The target is a molybdenum metabolism regulator from Bacillaceae.

Target sequence: MNKQQFWQLIEQSNKQEEPIEWLTETLAQKEVAEIVDLEYYFQTFQQESYQSRLWAAAYLLMDGCSDDTFDYFCGWLIIQGEETFHKVLESPEYLAAYITEENLGEEGYPQNEELLTAGFDACTLKKTGDIK

Starting nanobody, numbered sequentially along the chain: QVQLVETGGGLVQPGGSLKLSCAASGSITDFKALGWYRQAPGKQRELVATMDRGDLTFSEDSVKGRFTISRDNAKNTVYLQMNSLKPEDTAVYYCNALSMDDGLKDYWGQGTQVTVSS

Folding the sequences together gives this model.
């Protein structure tokens, strides 16, 4: 899996009723090497988002931000897709126009914890037929 | 408060190498991210490379394969190994540390000049 295929898979997941569930199940059908590559690209883009300006935006949007909830914010940002991810990294103020009630995640915040474990859950599903 | 001091900049010919160092006044092991940024004349500061607590690294596409971020926790020092330098790499390079322990807190060095020219 290369960088472009990573974003294509993220974009396909956004067309689903349950994006992360679909992503996990789809990954479970791929070779382990492709699952590892997806995890590598996810962590790489999450690392790219470790900037003080993004922390400030997350802090304002979530009424505070812990180390863990910042990672969930980064997960939420990545799942929005390639275009949104790069626009927000260039100008975090873009979030003010982008956010709607429909695109918020956990508890009405821009958080997605499930994406952080999608690769691990896919490997579990591949071996056992059960995600946990 | 943590203070960051960059060294290792200078004048180098195209294709040459430099290694930048960023000495911290305290421990660097618990920062959320450590990074290098650069600013060319008339441009905005841009991210070059970052490293998290687990030593996962990111490098911007224009420097990928040429620049490598690393650290030595015992020396409280962050490094940027720059290889195959190009004139477009000419900039002031800044060390950055992102802390979550005090809420939002960025620490920045004073910068070190890198000039790539024949």
């Amino acid at each position: 899996m290369n960088k472009q295929q990573f974003w294509q898979l993220i974009e396909q997941s956004n067309k689903q009723e349950e994006p992360i569930e679909w992503l996990t199940e789809t990954l479970a059908q791929k070779e382990v090497a492709e699952i590892v590559d997806l995890e590598y690209y996810f962590q790489t883009f999450q690392q790219e988002s470790y900037q003080s300006r993004l922390w400030a935006a997350a802090y304002l949007l979530m009424d505070g931000c812990s180390d863990d909830t910042f990672d969930y914010f980064c997960g939420w940002l990545i799942i929005q897709g390639e275009e949104t991810f790069h626009k927000v990294l260039e100008s975090p103020e873009y979030l003010a126009a982008y956010i709607t009630e429909e695109n918020l995640g956990e508890e009405g915040y821009p958080q997605n914890e499930e994406l952080l474990t999608a690769g691990f859950d896919a490997c579990t599903l591949k071996k056992t037929g059960d995600i946990k | 408060q943590v203070q960051l001091v960059e060294t290792g900049g200078g004048l180098v010919q195209p294709g040459g190498s430099l290694k930048l160092s960023c000495a911290a006044s305290g421990s660097i092991t618990d920062f959320k991210a450590l990074g290098w940024y650069r600013q060319a004349p008339g441009k905005q500061r841009e991210l070059v490379a970052t490293m998290d607590r687990g030593d996962l690294t990111f490098s911007e596409d224009s420097v990928k394969g040429r620049f490598t971020i690393s650290r030595d926790n015992a020396k409280n020092t962050v490094y940027l190994q720059m290889n195959s330098l190009k004139p477009e790499d000419t900039a002031v390079y800044y060390c950055n540390a992102l802390s979550m322990d005090d809420g939002l807190k960025d620490y920045w060095g004073q910068g070190t000049q890198v000039t790539v020219s024949s």

Every structure and binding outcome here is computed, and none is measured.

Q: The first mutant is D52N+F58L+L104F. In the binder's CDR2, Asp52 rests against target Gln47 and Tyr50, and Phe58 against target Thr44, Gln47 and Glu48. In CDR3, Leu104 meets target Ser52, Trp55 and Ala56. Would this mutant be expected to lose grip?

A: No, its predicted grip tightens, and it becomes the parent. The binder shifts, and its Phe104 lies against target Tyr50, Gln51, Ser52 and Trp55, while its Asn52 and Leu58 make only light contact. Binder Met100 gains target Tyr50, though Asp106 loses a hydrogen bond to target Ser52 and Asp101 nears the target's like-charged Asp67. A ring plausibly suits this aromatic patch, but no change is tested alone.

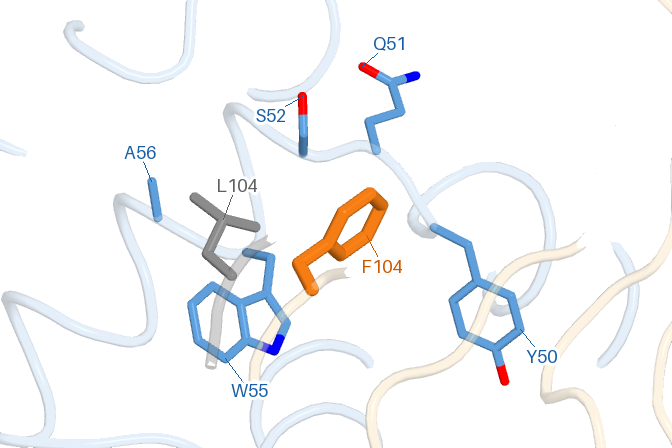
L104F beside target Tyr50, Gln51, Ser52 and Trp55, with the old side chain gray, the new one orange and target residues blue. Only one of the repeated predictions is pictured each time, with dashes for its possible hydrogen bonds; the discussion ignores those that don't recur across predictions.

Q: Binder Leu56 contacts target Tyr40 and Gln43, Met100 contacts target Tyr50, Trp55, Asp67 and Phe70, and Phe104 shares that aromatic patch. Briefly, what does L56Y+M100L+F104L do to predicted binding?

A: It impairs it severely, leaving no reliable bound model. Leucines at binder positions 100 and 104 may together cover the patch less well, although the starting design docks with Leu104.

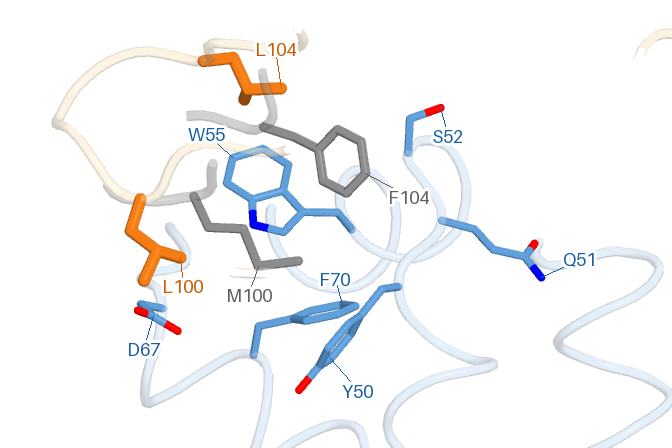
F104L and M100L overlaid on the parent's pose, near target Tyr50, Trp55 and Phe70.

Q: L56V+L58I+F104Y alters binder Leu56, against target Tyr40 and Gln43; Leu58, grazing target Thr44 and Gln47; and Phe104, on the aromatic patch. Which way does predicted affinity move?

A: Sharply downward, and the binder cannot be placed with confidence. Branching near the backbone may fit CDR2 poorly, or the added hydroxyl may be costly to bury.

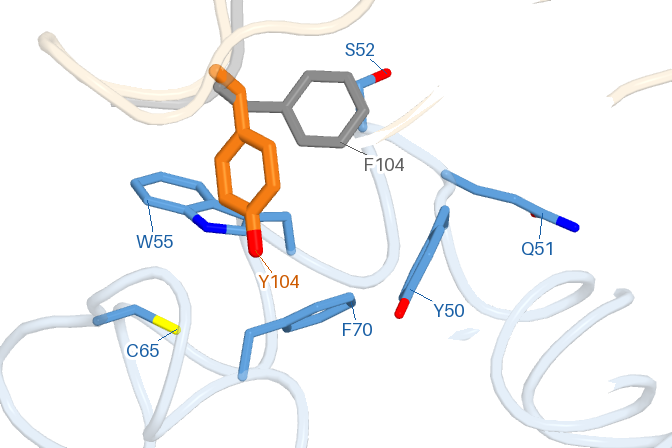
F104Y overlaid on the parent's pose, near target Tyr50, Trp55, Cys65 and Phe70.

Q: Binder Thr50 leans on target Gln47, Arg53 forms a salt bridge with target Asp67, and Thr57 brushes target Tyr40. Is T50S+R53I+T57G predicted to outperform the parent?

A: No, it underperforms badly, with no trustworthy pose. Isoleucine cannot keep the salt bridge and glycine may loosen CDR2, so either could contribute.

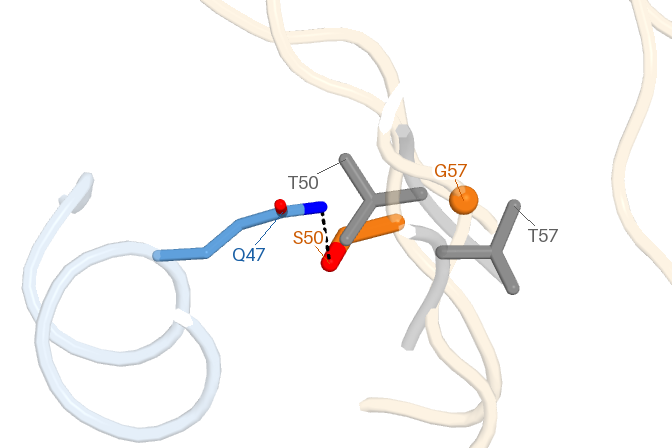
T50S and T57G with target Gln47.

Q: Binder Ala33 in CDR1 just reaches target Tyr50, binder Thr50 meets target Gln47, and Phe104 covers the target's aromatic patch. Is A33I+T50Y+F104Y modelled as a stronger or weaker binder than the parent?

A: Much weaker, and its placement is uncertain. Every change adds bulk where the two proteins already meet, so crowding is a reasonable guess.

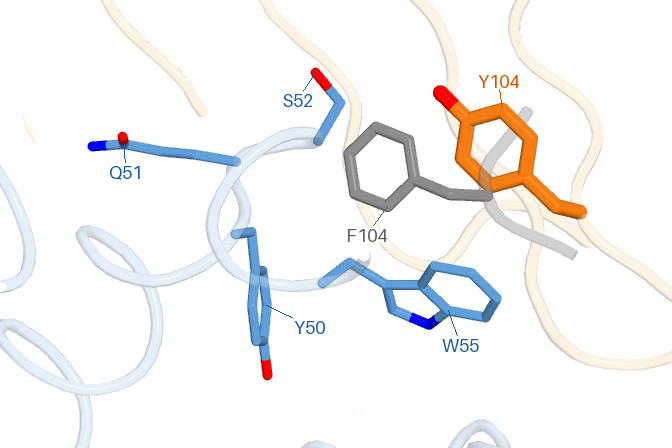
F104Y overlaid on the parent's pose, beside target Tyr50, Gln51, Ser52 and Trp55.

Q: R53T+M100T+K105E replaces binder Arg53, paired with target Asp67; Met100, on the aromatic patch; and Lys105, which has no steady contact. Would the modelled grip loosen?

A: Yes, greatly, and no dependable complex emerges. Removing positive charge and adding negative charge probably works against a site bearing target Asp67 and Asp71. The part played by M100T cannot be separated out.

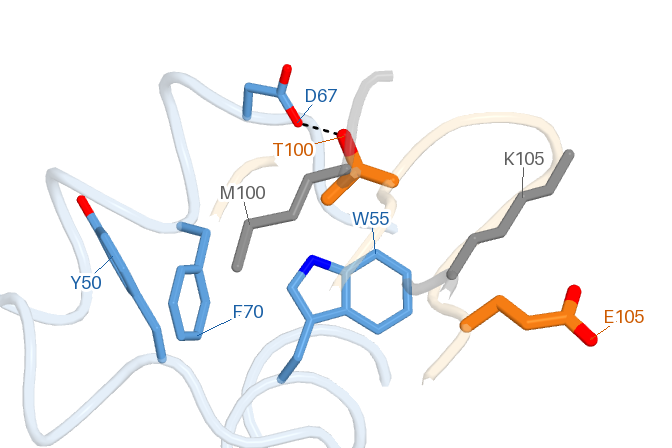
M100T and K105E with target Tyr50, Trp55, Asp67 and Phe70.

Q: Binder Lys32 in CDR1 lies along target Tyr50 and Asp67 and forms a salt bridge with target Asp71. Binder Met100 sits on the aromatic patch, where Gly103 skims target Trp55. What is the predicted effect of K32Y+M100K+G103Y on binding?

A: It is heavily impaired, with no credible pose to inspect. Tyrosine cannot replace the charge of binder Lys32, and a lysine at position 100 may be hard to bury among rings.

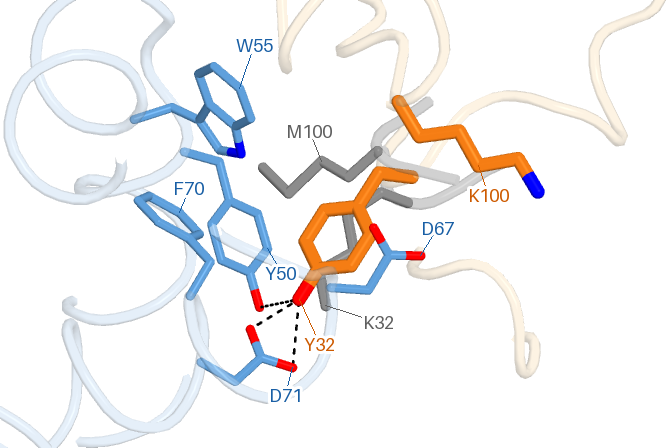
K32Y and M100K with target Tyr50, Trp55, Asp67 and Asp71.

Q: Binder Asn52 lightly touches target Gln43 and Gln47, Thr57 grazes target Tyr40, and Met100 lies among the target's rings. In which direction does N52H+T57M+M100H move computed affinity?

A: Far downward. The rigid histidine rings may fit poorly, but without a reliable pose there are no contacts to explain the loss.

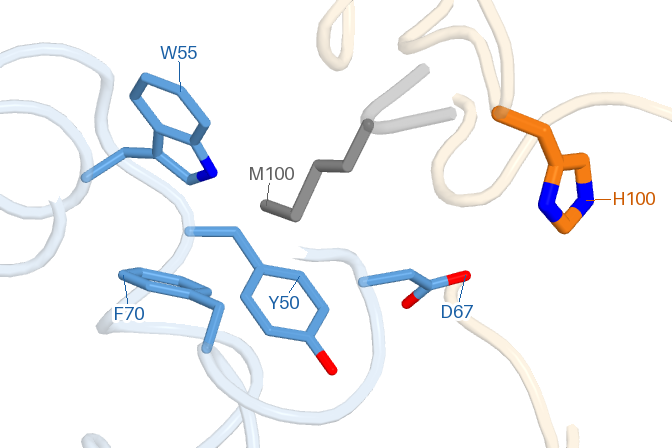
M100H overlaid on the parent's pose, near target Tyr50, Trp55, Asp67 and Phe70.

Q: Binder Thr29 and Gly54 make no steady contact, while Leu56 rests on target Tyr40 and Gln43. Does T29S+G54R+L56Y outperform the parent in predicted binding?

A: Yes, it outperforms and becomes the parent. Binder Arg54 forms a salt bridge with target Glu39. Tyr56 spreads over target Glu39, Tyr40 and Gln43, with a backbone hydrogen bond to target Gln47. Binder Asn52 gains a hydrogen bond to target Gln43, and Ser29 stays out of steady contact. The added charge pair and broader packing likely help together. Tyr56 also appears in L56Y+M100L+F104L, which suggests that the CDR3 changes drive that loss.

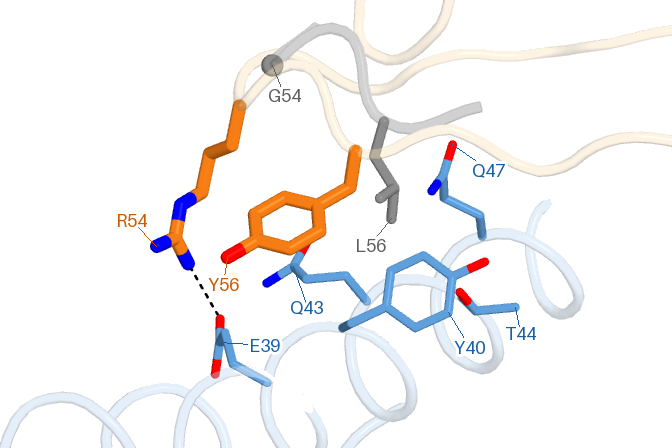
L56Y and G54R with target Glu39, Tyr40, Gln43 and Gln47.

Q: Binder Lys32 now pairs with target Asp67 and Asp71, Ala33 brushes target Tyr50, and Asn52 hydrogen-bonds to target Gln43 and Gln47. Is K32F+A33F+N52K expected to be stronger or weaker than the parent?

A: Far weaker, with no convincing docked arrangement. Phenylalanine offers the target's aspartates no charge partner, and lysine cannot accept a hydrogen bond as asparagine can, so a disrupted polar network is a likely cause.

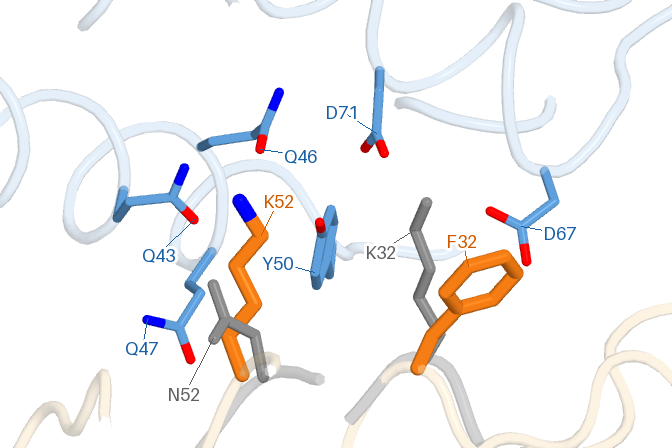
K32F and N52K overlaid on the parent's pose, near target Gln43, Gln47, Asp67 and Asp71.

Q: K32R+N52Q+T57S changes binder Lys32 at the target's aspartates, Asn52 at its glutamines, and Thr57, which skims target Tyr40, Thr44 and Gln47. Would this mutant be predicted to lose grip?

A: Yes, by a wide margin, and its pose is unresolved. Charge and polarity are preserved, which suggests that side-chain length and shape matter at one or more of these positions.

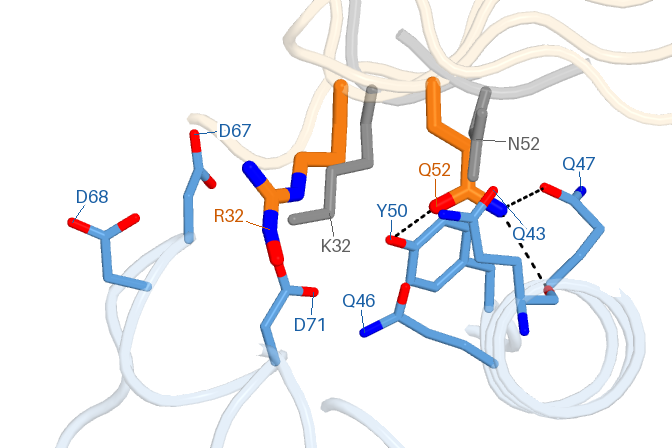
K32R and N52Q with target Gln43, Gln47, Asp67 and Asp71.

Q: Binder Asn52 bonds to target Gln43 and Gln47, Tyr56 covers target Glu39, Tyr40 and Gln43, and Phe104 occupies the aromatic patch. In brief, how does N52V+Y56H+F104L affect modelled binding?

A: It impairs it greatly, and no placement is reliable. Valine has no side-chain hydrogen bonding, and the other replacements are smaller than the residues they displace, so both polar contacts and packing may suffer.

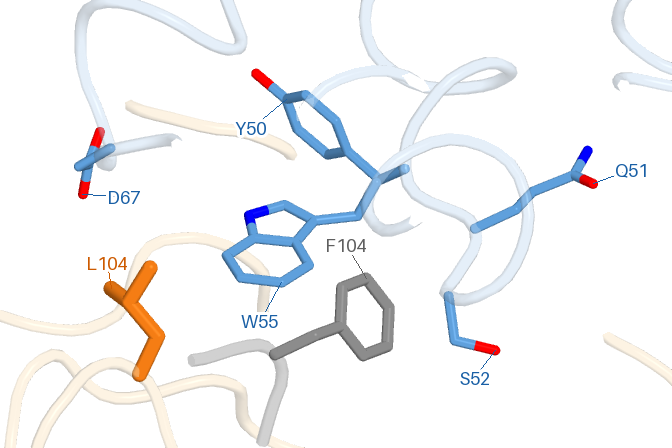
F104L overlaid on the parent's pose, beside target Tyr50, Gln51, Ser52 and Trp55.

Q: Binder Thr57 grazes target Tyr40, Thr44 and Gln47, Leu98 rests on target Tyr50, and Met100 contacts target Tyr50, Trp55, Asp67 and Phe70. Which way does predicted affinity go with T57I+L98I+M100T?

A: Upward, and this mutant becomes the parent. Binder Ile57 makes a backbone hydrogen bond to target Tyr40, while Ile98 only brushes target Tyr50. Thr100 keeps contact with target Trp55 and hydrogen-bonds to target Asp67. Binder Lys32 trades packing against target Asp67 for Phe70, keeping its salt bridges.

Threonine's methyl and hydroxyl may suit this border between aromatic and acidic surface. Its presence here also points to the charge changes as the likelier problem in R53T+M100T+K105E, although the parents differ.

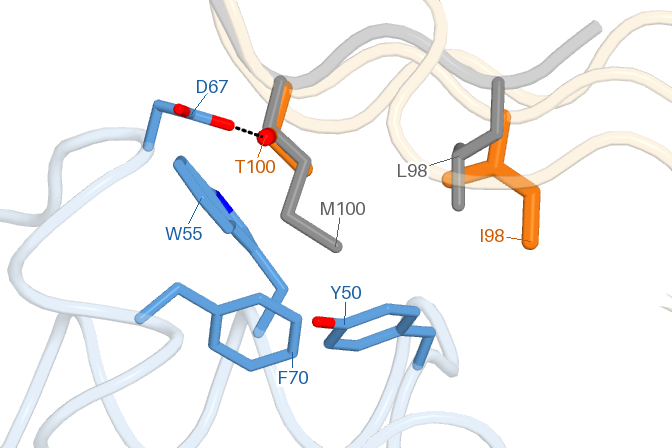
M100T and L98I with target Tyr50, Trp55, Asp67 and Phe70.

Q: Binder Thr50 now just reaches target Gln47, Leu58 lies on target Thr44 and Glu48, and Asp101 sits near the target's like-charged Asp67. Is T50N+L58Y+D101I computed to outperform the parent?

A: No, it underperforms. Binder Asn50 hydrogen-bonds to target Gln47, Tyr58 to target Glu48, and framework Asp61 pairs with target Lys3. Binder Ile101 has no steady contact. However, the binder shifts, and its Lys32 loses the salt bridge to target Asp71, the hydrogen bond to the Asp67 backbone and the contact with Phe70. Those losses appear to outweigh both the new bonds and the relief of charge repulsion.

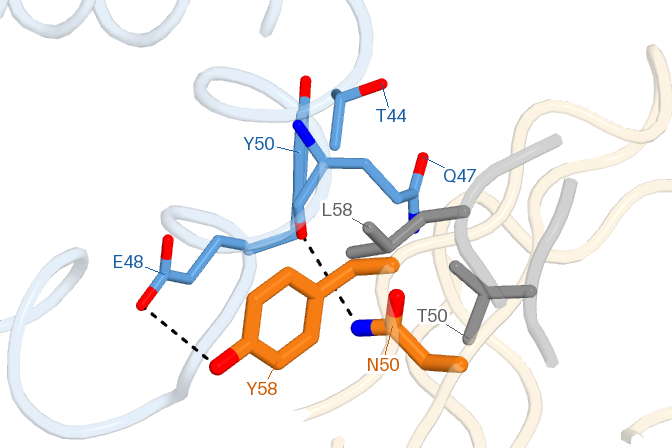
L58Y and T50N with target Thr44, Gln47, Glu48 and Tyr50.

Q: T50Y+R53I+F104G replaces binder Thr50, lightly touching target Gln47; Arg53, paired with target Asp67; and Phe104, on the aromatic patch. Is it a stronger or weaker binder than the parent in prediction?

A: Much weaker, without a dependable bound structure. Losing a salt bridge and a whole ring probably weakens the hold of both CDR2 and CDR3, and the new tyrosine may add crowding.

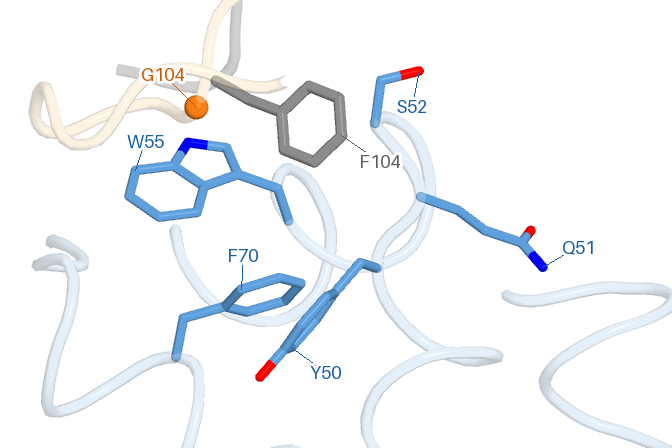
F104G overlaid on the parent's pose, near target Tyr50, Trp55 and Phe70.

Q: Binder Asp55 and Asp102 have no steady contacts, and Leu58 meets target Thr44 and Glu48. Would D55G+L58M+D102Y be expected to lose grip?

A: No, its predicted grip stays about the same, and the parent is kept. Binder Met58 contacts target Thr44, Gln47 and Glu48, while Ile57 loses its backbone hydrogen bond to target Tyr40. Binder Gly55 and Tyr102 find no steady partners. Small gains and losses may cancel.

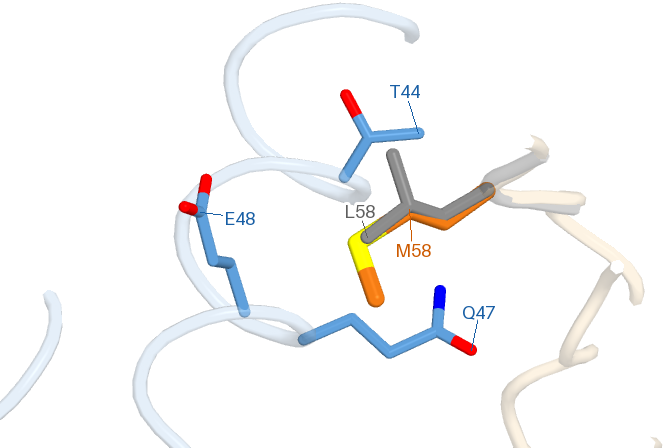
L58M with target Thr44, Gln47 and Glu48.

The best design overall carries D52N+F58L+L104F, T29S+G54R+L56Y and T57I+L98I+M100T. It is predicted to bind far better than the starting nanobody, with moderate confidence in the modelled interface.

Final sequence: QVQLVETGGGLVQPGGSLKLSCAASGSISDFKALGWYRQAPGKQRELVATMNRRDYILSEDSVKGRFTISRDNAKNTVYLQMNSLKPEDTAVYYCNAISTDDGFKDYWGQGTQVTVSS

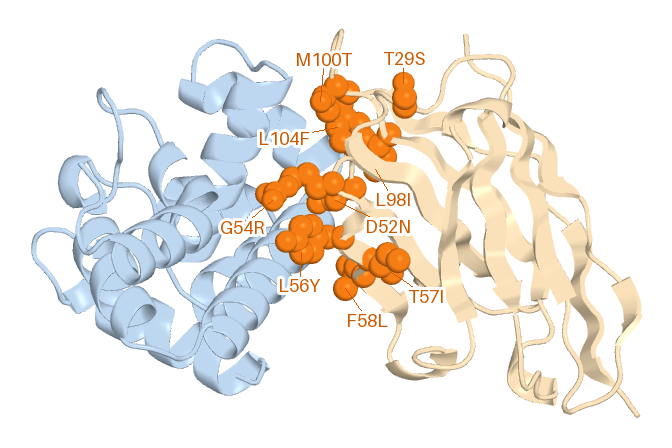
The final complex, with the target pale blue, the binder pale orange and side chains that differ from the start as orange spheres.

The predictions favor a binder that meets this target's acidic residues with positive charge: Lys32 at target Asp67 and Asp71, Arg53 at target Asp67, and Arg54 at target Glu39. Along the helix from target Glu39 to Glu48, they favor a short amide at binder position 52, tyrosine at 56, a backbone hydrogen bond from Ile57, and leucine or methionine at 58. At the patch around target Tyr50 and Trp55, they favor binder Phe104, with threonine or methionine at 100 reaching between target Trp55 and Asp67.

The predictions disfavor mutants that replace binder Lys32, even with arginine, remove Arg53, exchange Asn52 or Phe104, or put bulky residues at 33 and 50. They also disfavor extra hydrogen bonds that come with displacing Lys32. Because the changes always come in groups, each preference is an inference from combinations.